Biochemist: How does a minibinder grip a site where strand backbone needs hydrogen-bond partners, greasy side chains need covering and charged residues lie close by? The target is phosphoglycolate phosphatase from Enterococcus, possibly just one domain.

Target sequence: MFDSYIWDFDGTLFDTYPIMLDSMMKALEDRQVVADPKAVYRLLKEKSSKALTEKYHLDFREFSDDFHQYETLDTRQPVTFDHVYDTLTQLKQQGSKHYILTHRTIASTRELLVKEGMLEFLKKTLGAWHSSSSLPTALS

Starting binder: QPLKTNEPPEPEDGVTIVQIGFDPKTGEYVFYAEYPKKSDLKEIQKAVNEALKLGKPTYTKDKKFPILINPANYFQ

Predicted complex (target, then binder):
Amino acid sequence: MFDSYIWDFDGTLFDTYPIMLDSMMKALEDRQVVADPKAVYRLLKEKSSKALTEKYHLDFREFSDDFHQYETLDTRQPVTFDHVYDTLTQLKQQGSKHYILTHRTIASTRELLVKEGMLEFLKKTLGAWHSSSSLPTALS
Amino acid sequence: QPLKTNEPPEPEDGVTIVQIGFDPKTGEYVFYAEYPKKSDLKEIQKAVNEALKLGKPTYTKDKKFPILINPANYFQ
């Protein structure tokens, strides 16, 4: 049991990889790079988008800008993984502090949490419970 | 930018979002938060930098912050 938890966002709280992979494949196609989607997916899961650009000799910033633009055009909603709500509820009810670590902007991350209904869920479960407390000062 | 007040507001939503950025000049990760309590942010930054350097989960000095909890690790 821990007083505080730090959660990764992409690939942990939200399954963002299907949209990200599809967007990256479009940006690779624009550059006439022939790549196996399964190989690209493994590289993203095991290493990073930076490793992808190194493998295919791409400019990281230009490639990143292009696939992020494709991501904004994709109308699918990222979803949480199974049981994330139950896990968060169980841990938050134990008085722990929760932090979400993300490479995304704070504003865009908050918007995804809102669209999924996770922010309202956390607010109902935890926010009002501790409204009179200045800090999570669980007396051990 | 650090907050100008001594007492940051509590997050309404029960979570604090921490944005991680990378400074290519220093080769270090930089952290931003809506409600940075300076001590908390410094501990998070230190623990995350250590976890990324090691390539595996780590903890803060006092073992209070598990870093990079992956839900798949809970459900596998």

Structural biologist: The structures and binding outcomes here are all predictions, with no measurements behind them. Initially, the binder's first strand pairs with target His98, Ile100 and Thr102, and its third with target Ile6. Each round is compared with the parent sequence, the best design so far.

Biochemist: Are Val15→Arg, Val18→Ile and Ile67→Val worth making in the binder?

Structural biologist: Probably not; binding is predicted to fall. The three valine and isoleucine side chains originally rest on hydrophobic target residues: Val15 on Ile100 and Leu122, Val18 on Leu101, Ile67 on Ile6. Arginine may suit that setting poorly, but the variant has no reliable pose, and no substitution can be singled out.

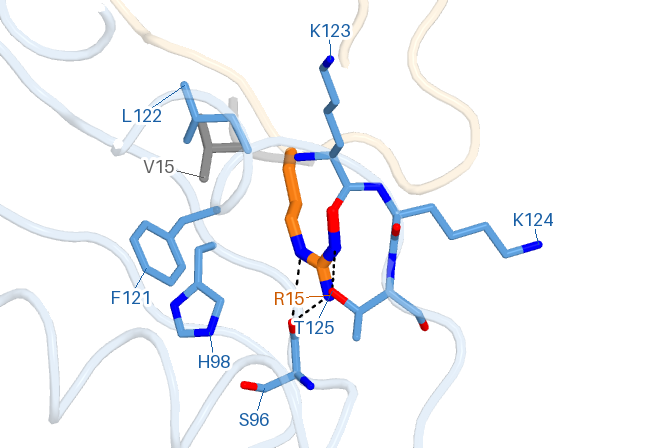
Val15→Arg near target His98, Phe121 and Leu122, with the old side chain gray, the new orange and target residues blue. Only one of the repeated predictions is pictured each time, with dashes for its possible hydrogen bonds; the text goes by what most predictions agree on, which may be fewer bonds.

Biochemist: Is binding preserved with Ile20→Gln?

Structural biologist: Essentially, by prediction, and the parent sequence stays. Glutamine keeps the backbone bond to target Thr102 but gives up packing against Leu101 and His103. The pose moves and the third strand loses its bonds to target Ile6, so the contacts don't explain the tolerance.

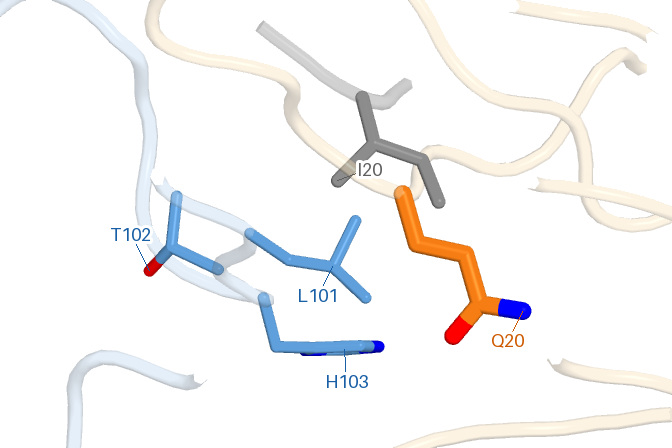
Ile20→Gln beside target Leu101, Thr102 and His103.

Biochemist: Do Thr60→Ser and Asn70→Gln leave binding unchanged?

Structural biologist: No, predicted binding goes down. Neither original loop residue touches the target consistently, and the variant cannot be placed with confidence, leaving the cause unclear.

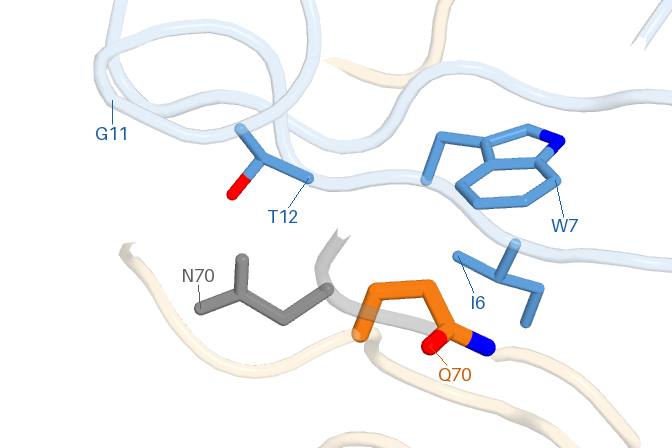
Asn70→Gln near target Trp7, Gly11 and Thr12.

Biochemist: Would Glu10→Ile, Thr16→Trp and Gln19→Tyr pay off?

Structural biologist: Probably not; weaker binding is expected. Glu10 has no lasting contact, but Thr16 pairs with target His98 and Ile100, and Gln19 bonds to the backbone of target Ile106. Two large rings might crowd this strand, though no dependable pose emerges to check that.

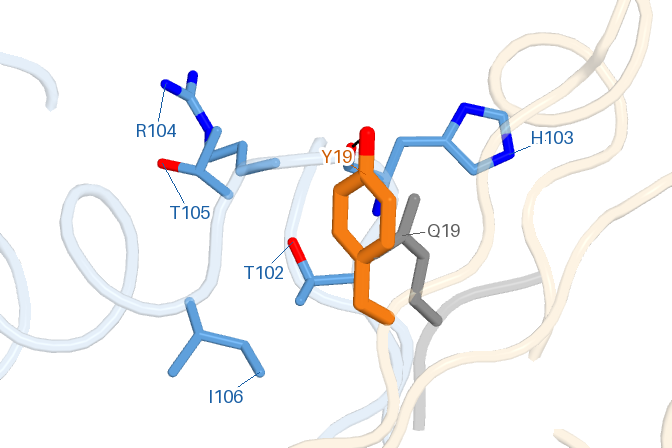
Gln19→Tyr beside target Arg104, Thr105 and Ile106.

Biochemist: Does binding survive Lys37→Arg, Lys64→Leu and Pro66→Lys?

Structural biologist: It's predicted to be reduced. In the parent sequence, Lys37 makes no regular contact, Lys64 grazes target Phe2, Asp3 and Ser4, and Pro66 lies against Phe2 and Tyr5. The variant's placement is too uncertain to assign blame.

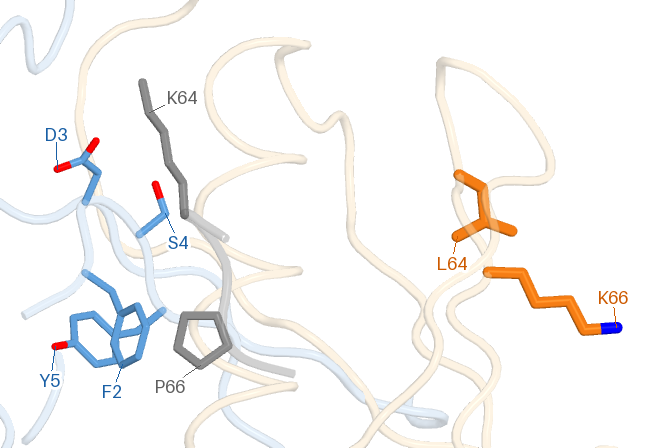
Pro66→Lys and Lys64→Leu, overlaid on the earlier pose, near target Phe2, Asp3, Ser4 and Tyr5.

Biochemist: Does Pro66→Lys alone leave binding as it is?

Structural biologist: No, predicted binding goes up, making this the parent sequence. Lysine retains the packing on target Phe2 and Tyr5 and the backbone bond to Ile6, and adds one to Ser4. Proline lacks an amide hydrogen, so replacing it plausibly extends the strand pairing. The previous decline therefore seems to involve the accompanying substitutions.

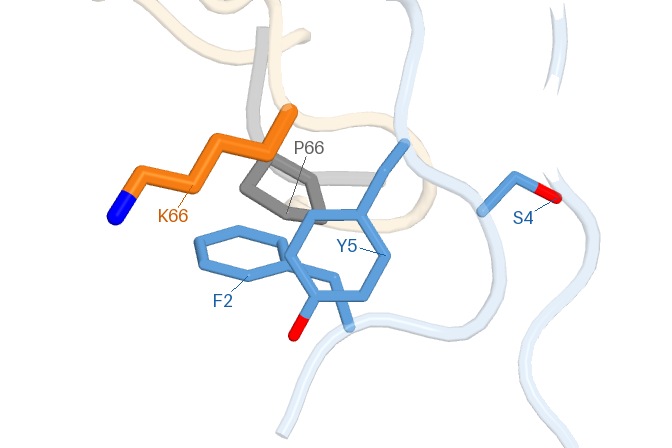
Pro66→Lys beside target Phe2, Ser4 and Tyr5.

Biochemist: Are Val15→Tyr and Asn70→Ile worthwhile?

Structural biologist: Probably not; a large drop is predicted. Val15 is nestled against target Ile100 and Leu122, while Asn70 only brushes Gly11 and Thr12. No credible pose results. Both positions have now changed in two weaker variants, but never alone.

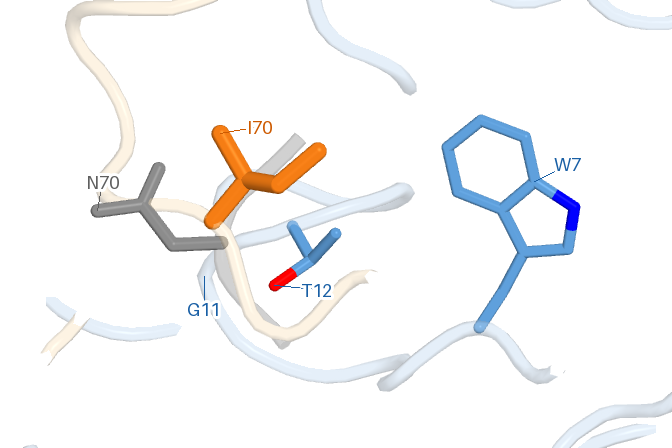
Asn70→Ile near target Trp7, Gly11 and Thr12.

Biochemist: Is binding maintained with Ile17→Thr, Tyr35→Ala and Lys66→Asn?

Structural biologist: No, it's predicted to be greatly reduced. Ile17 covers target Ile100, Ile106, Thr109 and Arg110, whereas the smaller, polar threonine holds no stable contact. Ala35 loses tyrosine's faint touches, and Asn66 keeps lysine's partners. Lost hydrophobic burial at 17 is a plausible, unisolated cause.

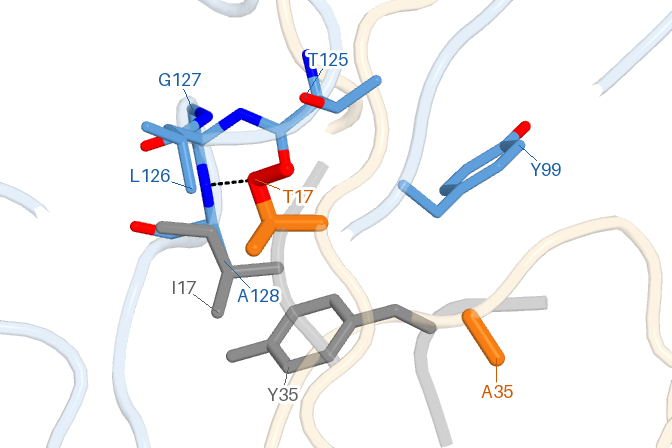
Ile17→Thr and Tyr35→Ala, with the old binder overlaid on the new pose, near target Tyr99, Thr125 and Ala128.

Biochemist: Do Ile20→Leu, Lys66→Met and Ile69→Ala make any difference?

Structural biologist: Yes, computed binding falls. Each keeps its target partners: Leu101 and Thr102 for position 20, the first strand for 66, Asp8 for 69. However, the binder shifts and its Thr16 unpairs from target His98, so the cost may be indirect.

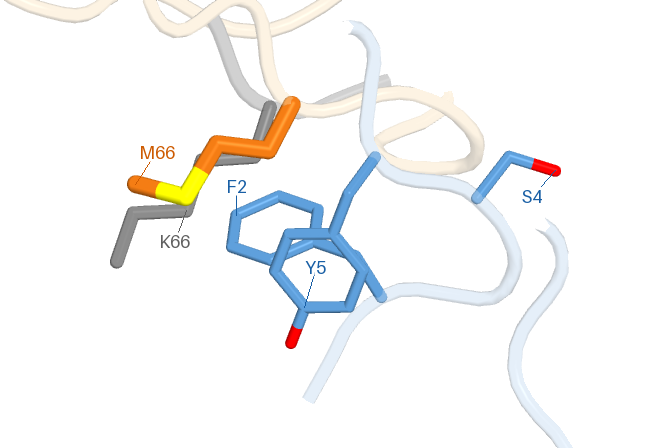
Lys66→Met beside target Phe2, Ser4 and Tyr5.

Biochemist: Are Asp13→Met and Lys66→His worth having?

Structural biologist: Probably, yes. A gain is predicted, and both enter the parent sequence. Methionine abandons aspartate's salt bridge to target Arg110, but binder Glu34 takes over that pairing in a shifted pose and packs against Ile106. His66 keeps lysine's contacts. The rearrangement may matter more than either side chain.

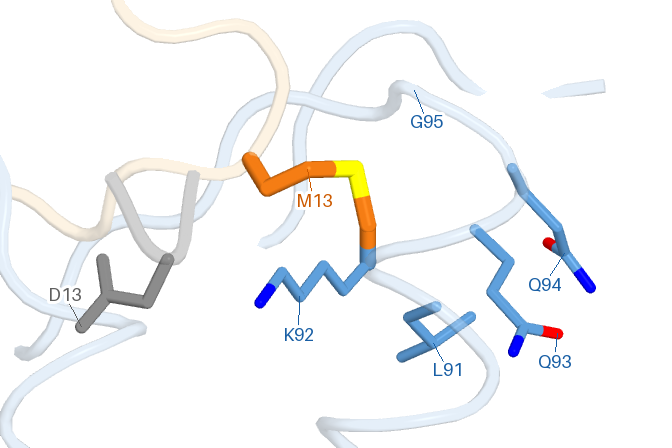
Asp13→Met, with the old binder overlaid on the new pose, near target Leu91, Lys92 and Gln93.

Biochemist: Is binding preserved with Phe65→Met, His66→Lys and Ile69→Phe?

Structural biologist: Preserved and improved, by prediction, so all three carry forward. Flexible Met65 adds target Tyr99 to its contacts with Ser4 and Ile6, and Lys66 matches histidine's. Ile69 scarcely reaches the target, whereas Phe69 sits against Ile6, Asp8 and Leu101. Fuller coverage of these strands may explain the shared gain.

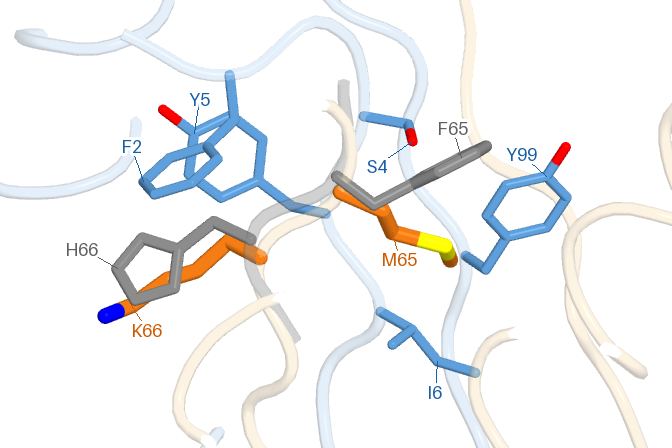
His66→Lys and Phe65→Met beside target Phe2, Tyr5, Ile6 and Tyr99.

Biochemist: Do Leu68→Thr and Asn73→Ser leave binding unchanged?

Structural biologist: No, predicted binding drops sharply. Thr68 still touches target Trp7 and adds a side-chain bond to the Ile6 backbone, but loses leucine's pairing with Asp8. The shorter Ser73 gives up asparagine's hydrogen bonds to target Ser49 and its packing on Ser48. Either loss could matter.

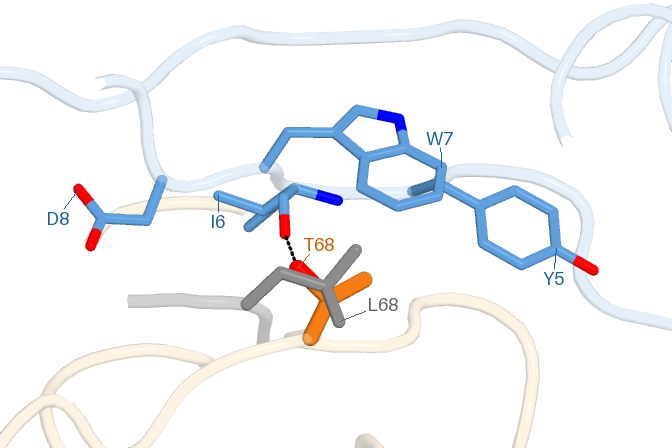
Leu68→Thr beside target Ile6, Trp7 and Asp8.

Biochemist: Is Phe75→Met worth it?

Structural biologist: Not for binding; little change is expected, so the parent sequence stands. Phenylalanine skims target Lys50 and Phe60, and methionine only Lys50. Such a peripheral side chain probably contributes little.

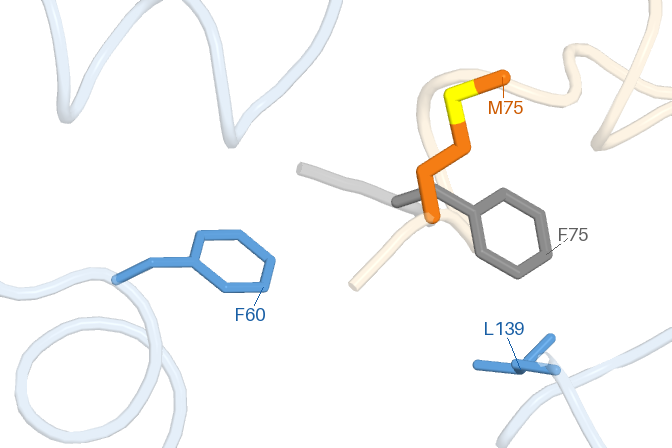
Phe75→Met near target Phe60 and Leu139.

Biochemist: Does binding hold with Ile17→His, Glu28→Asp and Tyr74→Leu?

Structural biologist: No, it's predicted to be much weaker. Glu28 has no persistent partner, but Ile17 fits among target Ile106, Thr109, Arg110 and Trp129. Tyr74 hydrogen-bonds to target Asp8 and the Leu101 backbone, which leucine's side chain cannot do. Without a trustworthy pose, positions 17 and 74 are only suspects.

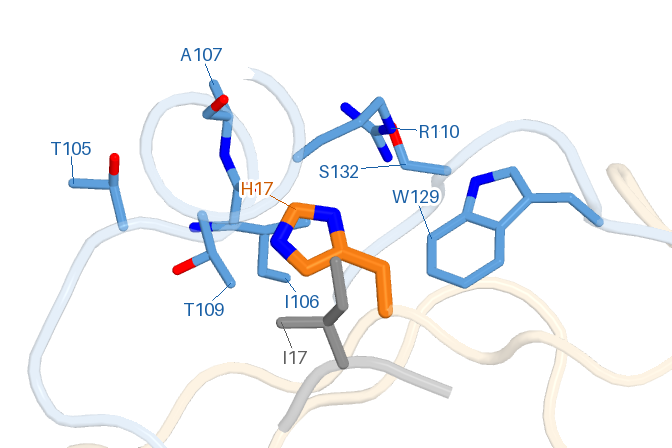
Ile17→His, overlaid on the earlier pose, near target Ile106, Thr109, Arg110 and Trp129.

Biochemist: Is binding unaffected by Ile17→Leu, Phe75→Leu and Gln76→Asn?

Structural biologist: No, a steep fall is computed. Leu17 trades target Trp129 for Ile100, Leu75 stays marginal, and the shorter Asn76 largely withdraws from target Phe60. Isoleucine's branching may suit this strand particularly well, although these modest contact changes don't fully explain the drop.

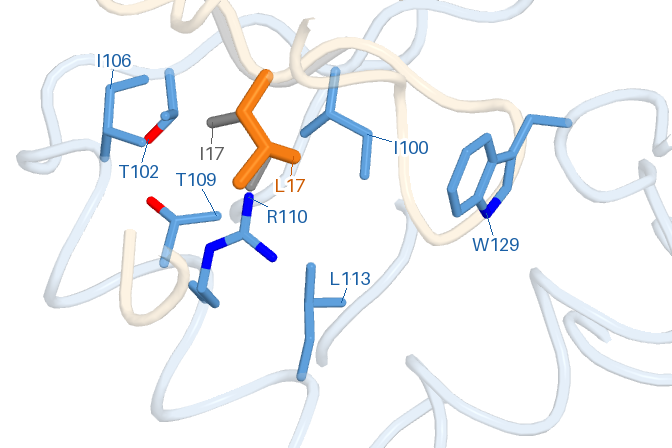
Ile17→Leu among target Ile100, Ile106, Arg110 and Trp129.

Biochemist: Is there a case for Val30→Glu?

Structural biologist: Probably not; binding is predicted to fall heavily. Valine lightly touches target Pro136 and Thr137, while glutamate finds no partner. Neighbouring binder Tyr29 and Phe22 both lose target Arg61, suggesting that a charge here unsettles the binder's sheet or its seating.

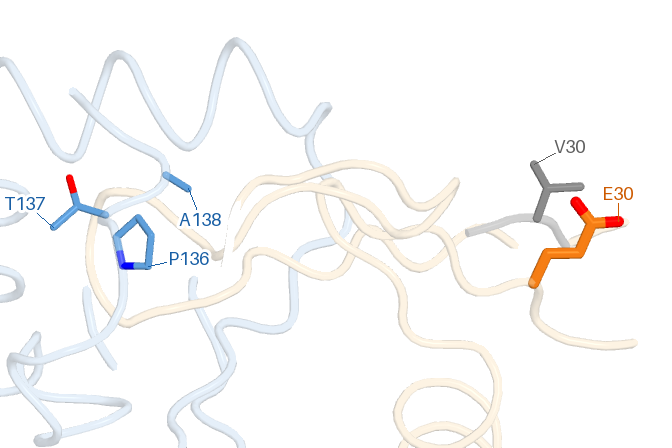
Val30→Glu near target Pro136, Thr137 and Ala138.

Biochemist: Is binding preserved with Lys66→Trp?

Structural biologist: No, it's greatly reduced in the prediction. Tryptophan keeps lysine's packing and backbone bonds, so strand pairing alone isn't enough. Its bulk may displace the binder, whose Tyr29 and Asp40 lose hydrogen bonds to target Arg61 and Tyr99, respectively.

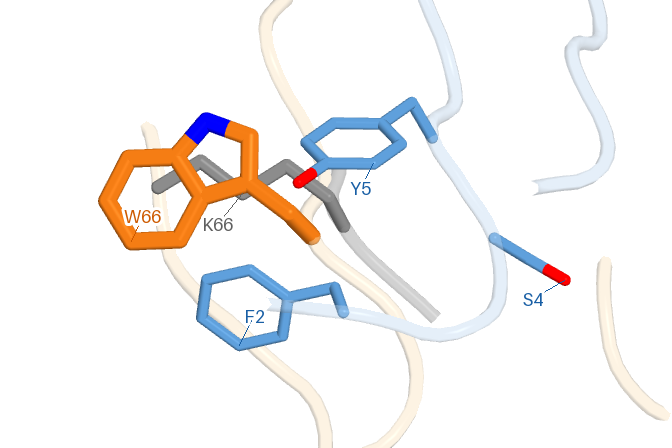
Lys66→Trp beside target Phe2, Ser4 and Tyr5.

Biochemist: Do Tyr35→Arg and Glu43→Lys leave binding unchanged?

Structural biologist: No, expected binding declines. Arg35 loses tyrosine's packing against target His130, Ser131 and Ser132. Glu43 hydrogen-bonds to target Ser4 and Tyr99, whereas lysine forfeits those bonds and approaches the like-charged Lys97. Repulsion and lost packing could both contribute.

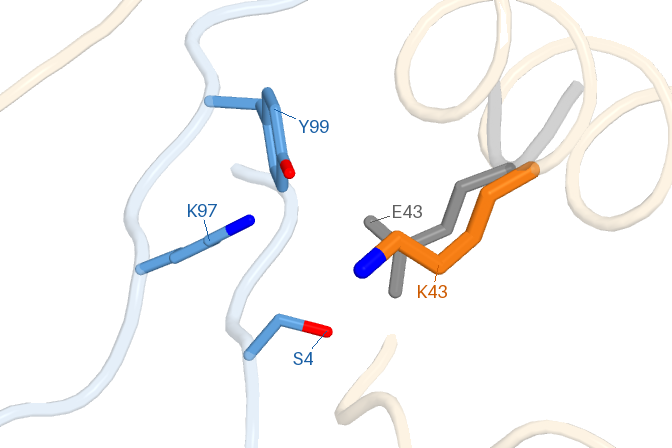
Glu43→Lys near target Ser4, Lys97 and Tyr99.

Biochemist: Are Pro11→Asp, Met13→Asp and Glu28→Lys worth making?

Structural biologist: Probably, yes. Stronger binding is predicted, and all three are kept. Pro11 just grazes target His130, whereas Asp11 lies against Lys123. Position 13 exchanges a backbone bond to target Ala128 for one to Lys92, and Lys28 newly reaches target Thr137. An acidic loop may suit those lysines, though no salt bridge appears from either aspartate and none of the three is tested alone.

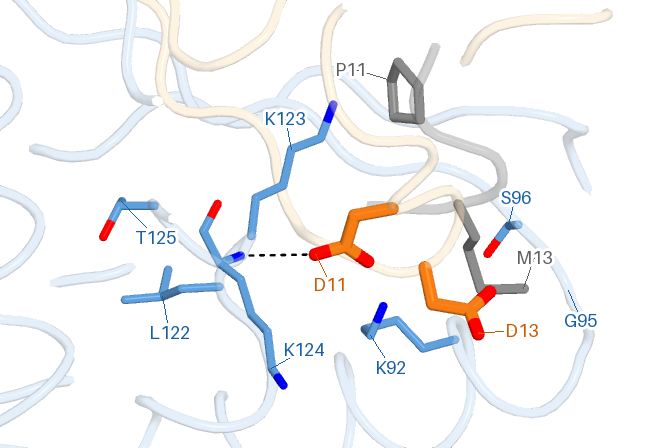
Met13→Asp and Pro11→Asp near target Lys92, Lys123 and Lys124.

Biochemist: Which design comes out best overall?

Structural biologist: That one, with a confidently modelled interface and far better predicted binding than the start. Its net substitutions are Pro11→Asp, Glu28→Lys, Phe65→Met, Pro66→Lys and Ile69→Phe.

Final binder: QPLKTNEPPEDEDGVTIVQIGFDPKTGKYVFYAEYPKKSDLKEIQKAVNEALKLGKPTYTKDKKMKILFNPANYFQ

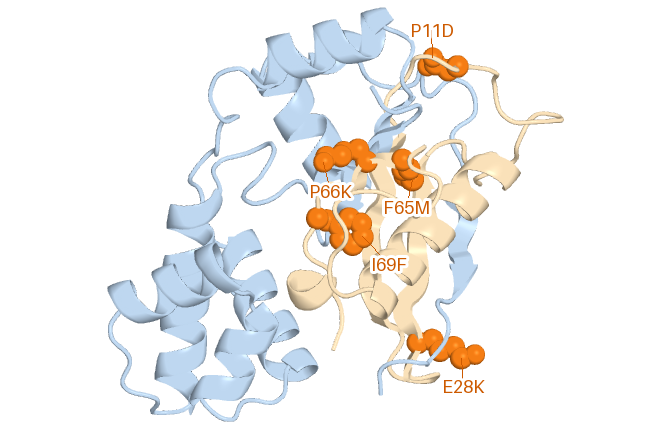
The final complex, with the target pale blue, the binder pale orange and side chains differing from the start as orange spheres.

Biochemist: So what does this target want from a binder?

Structural biologist: The predictions favor two stretches of backbone pairing: binder residues 16, 18 and 20 with target His98 to Thr102, and 64, 66 and 68 with target Asp3 to Asp8. At 66, lysine does better than proline or tryptophan, the clearest single-substitution evidence.

They also favor hydrophobic cover from binder Val15, Ile17, Met65, Leu68 and Phe69, with Tyr35 for packing and Asn73 and Tyr74 for hydrogen bonds. Acidic Glu34 faces target Arg110, and Asp40 and Glu43 suit the Lys97 and Tyr99 region. Most of these preferences rest on contacts and combined substitutions, so they are less certain.

Position 20 accepts glutamine and 75 accepts methionine. The predictions argue against glutamate at 30 and great bulk at 66 and, more tentatively, against replacing Ile17, enlarging Val15 or putting a positive charge at 43.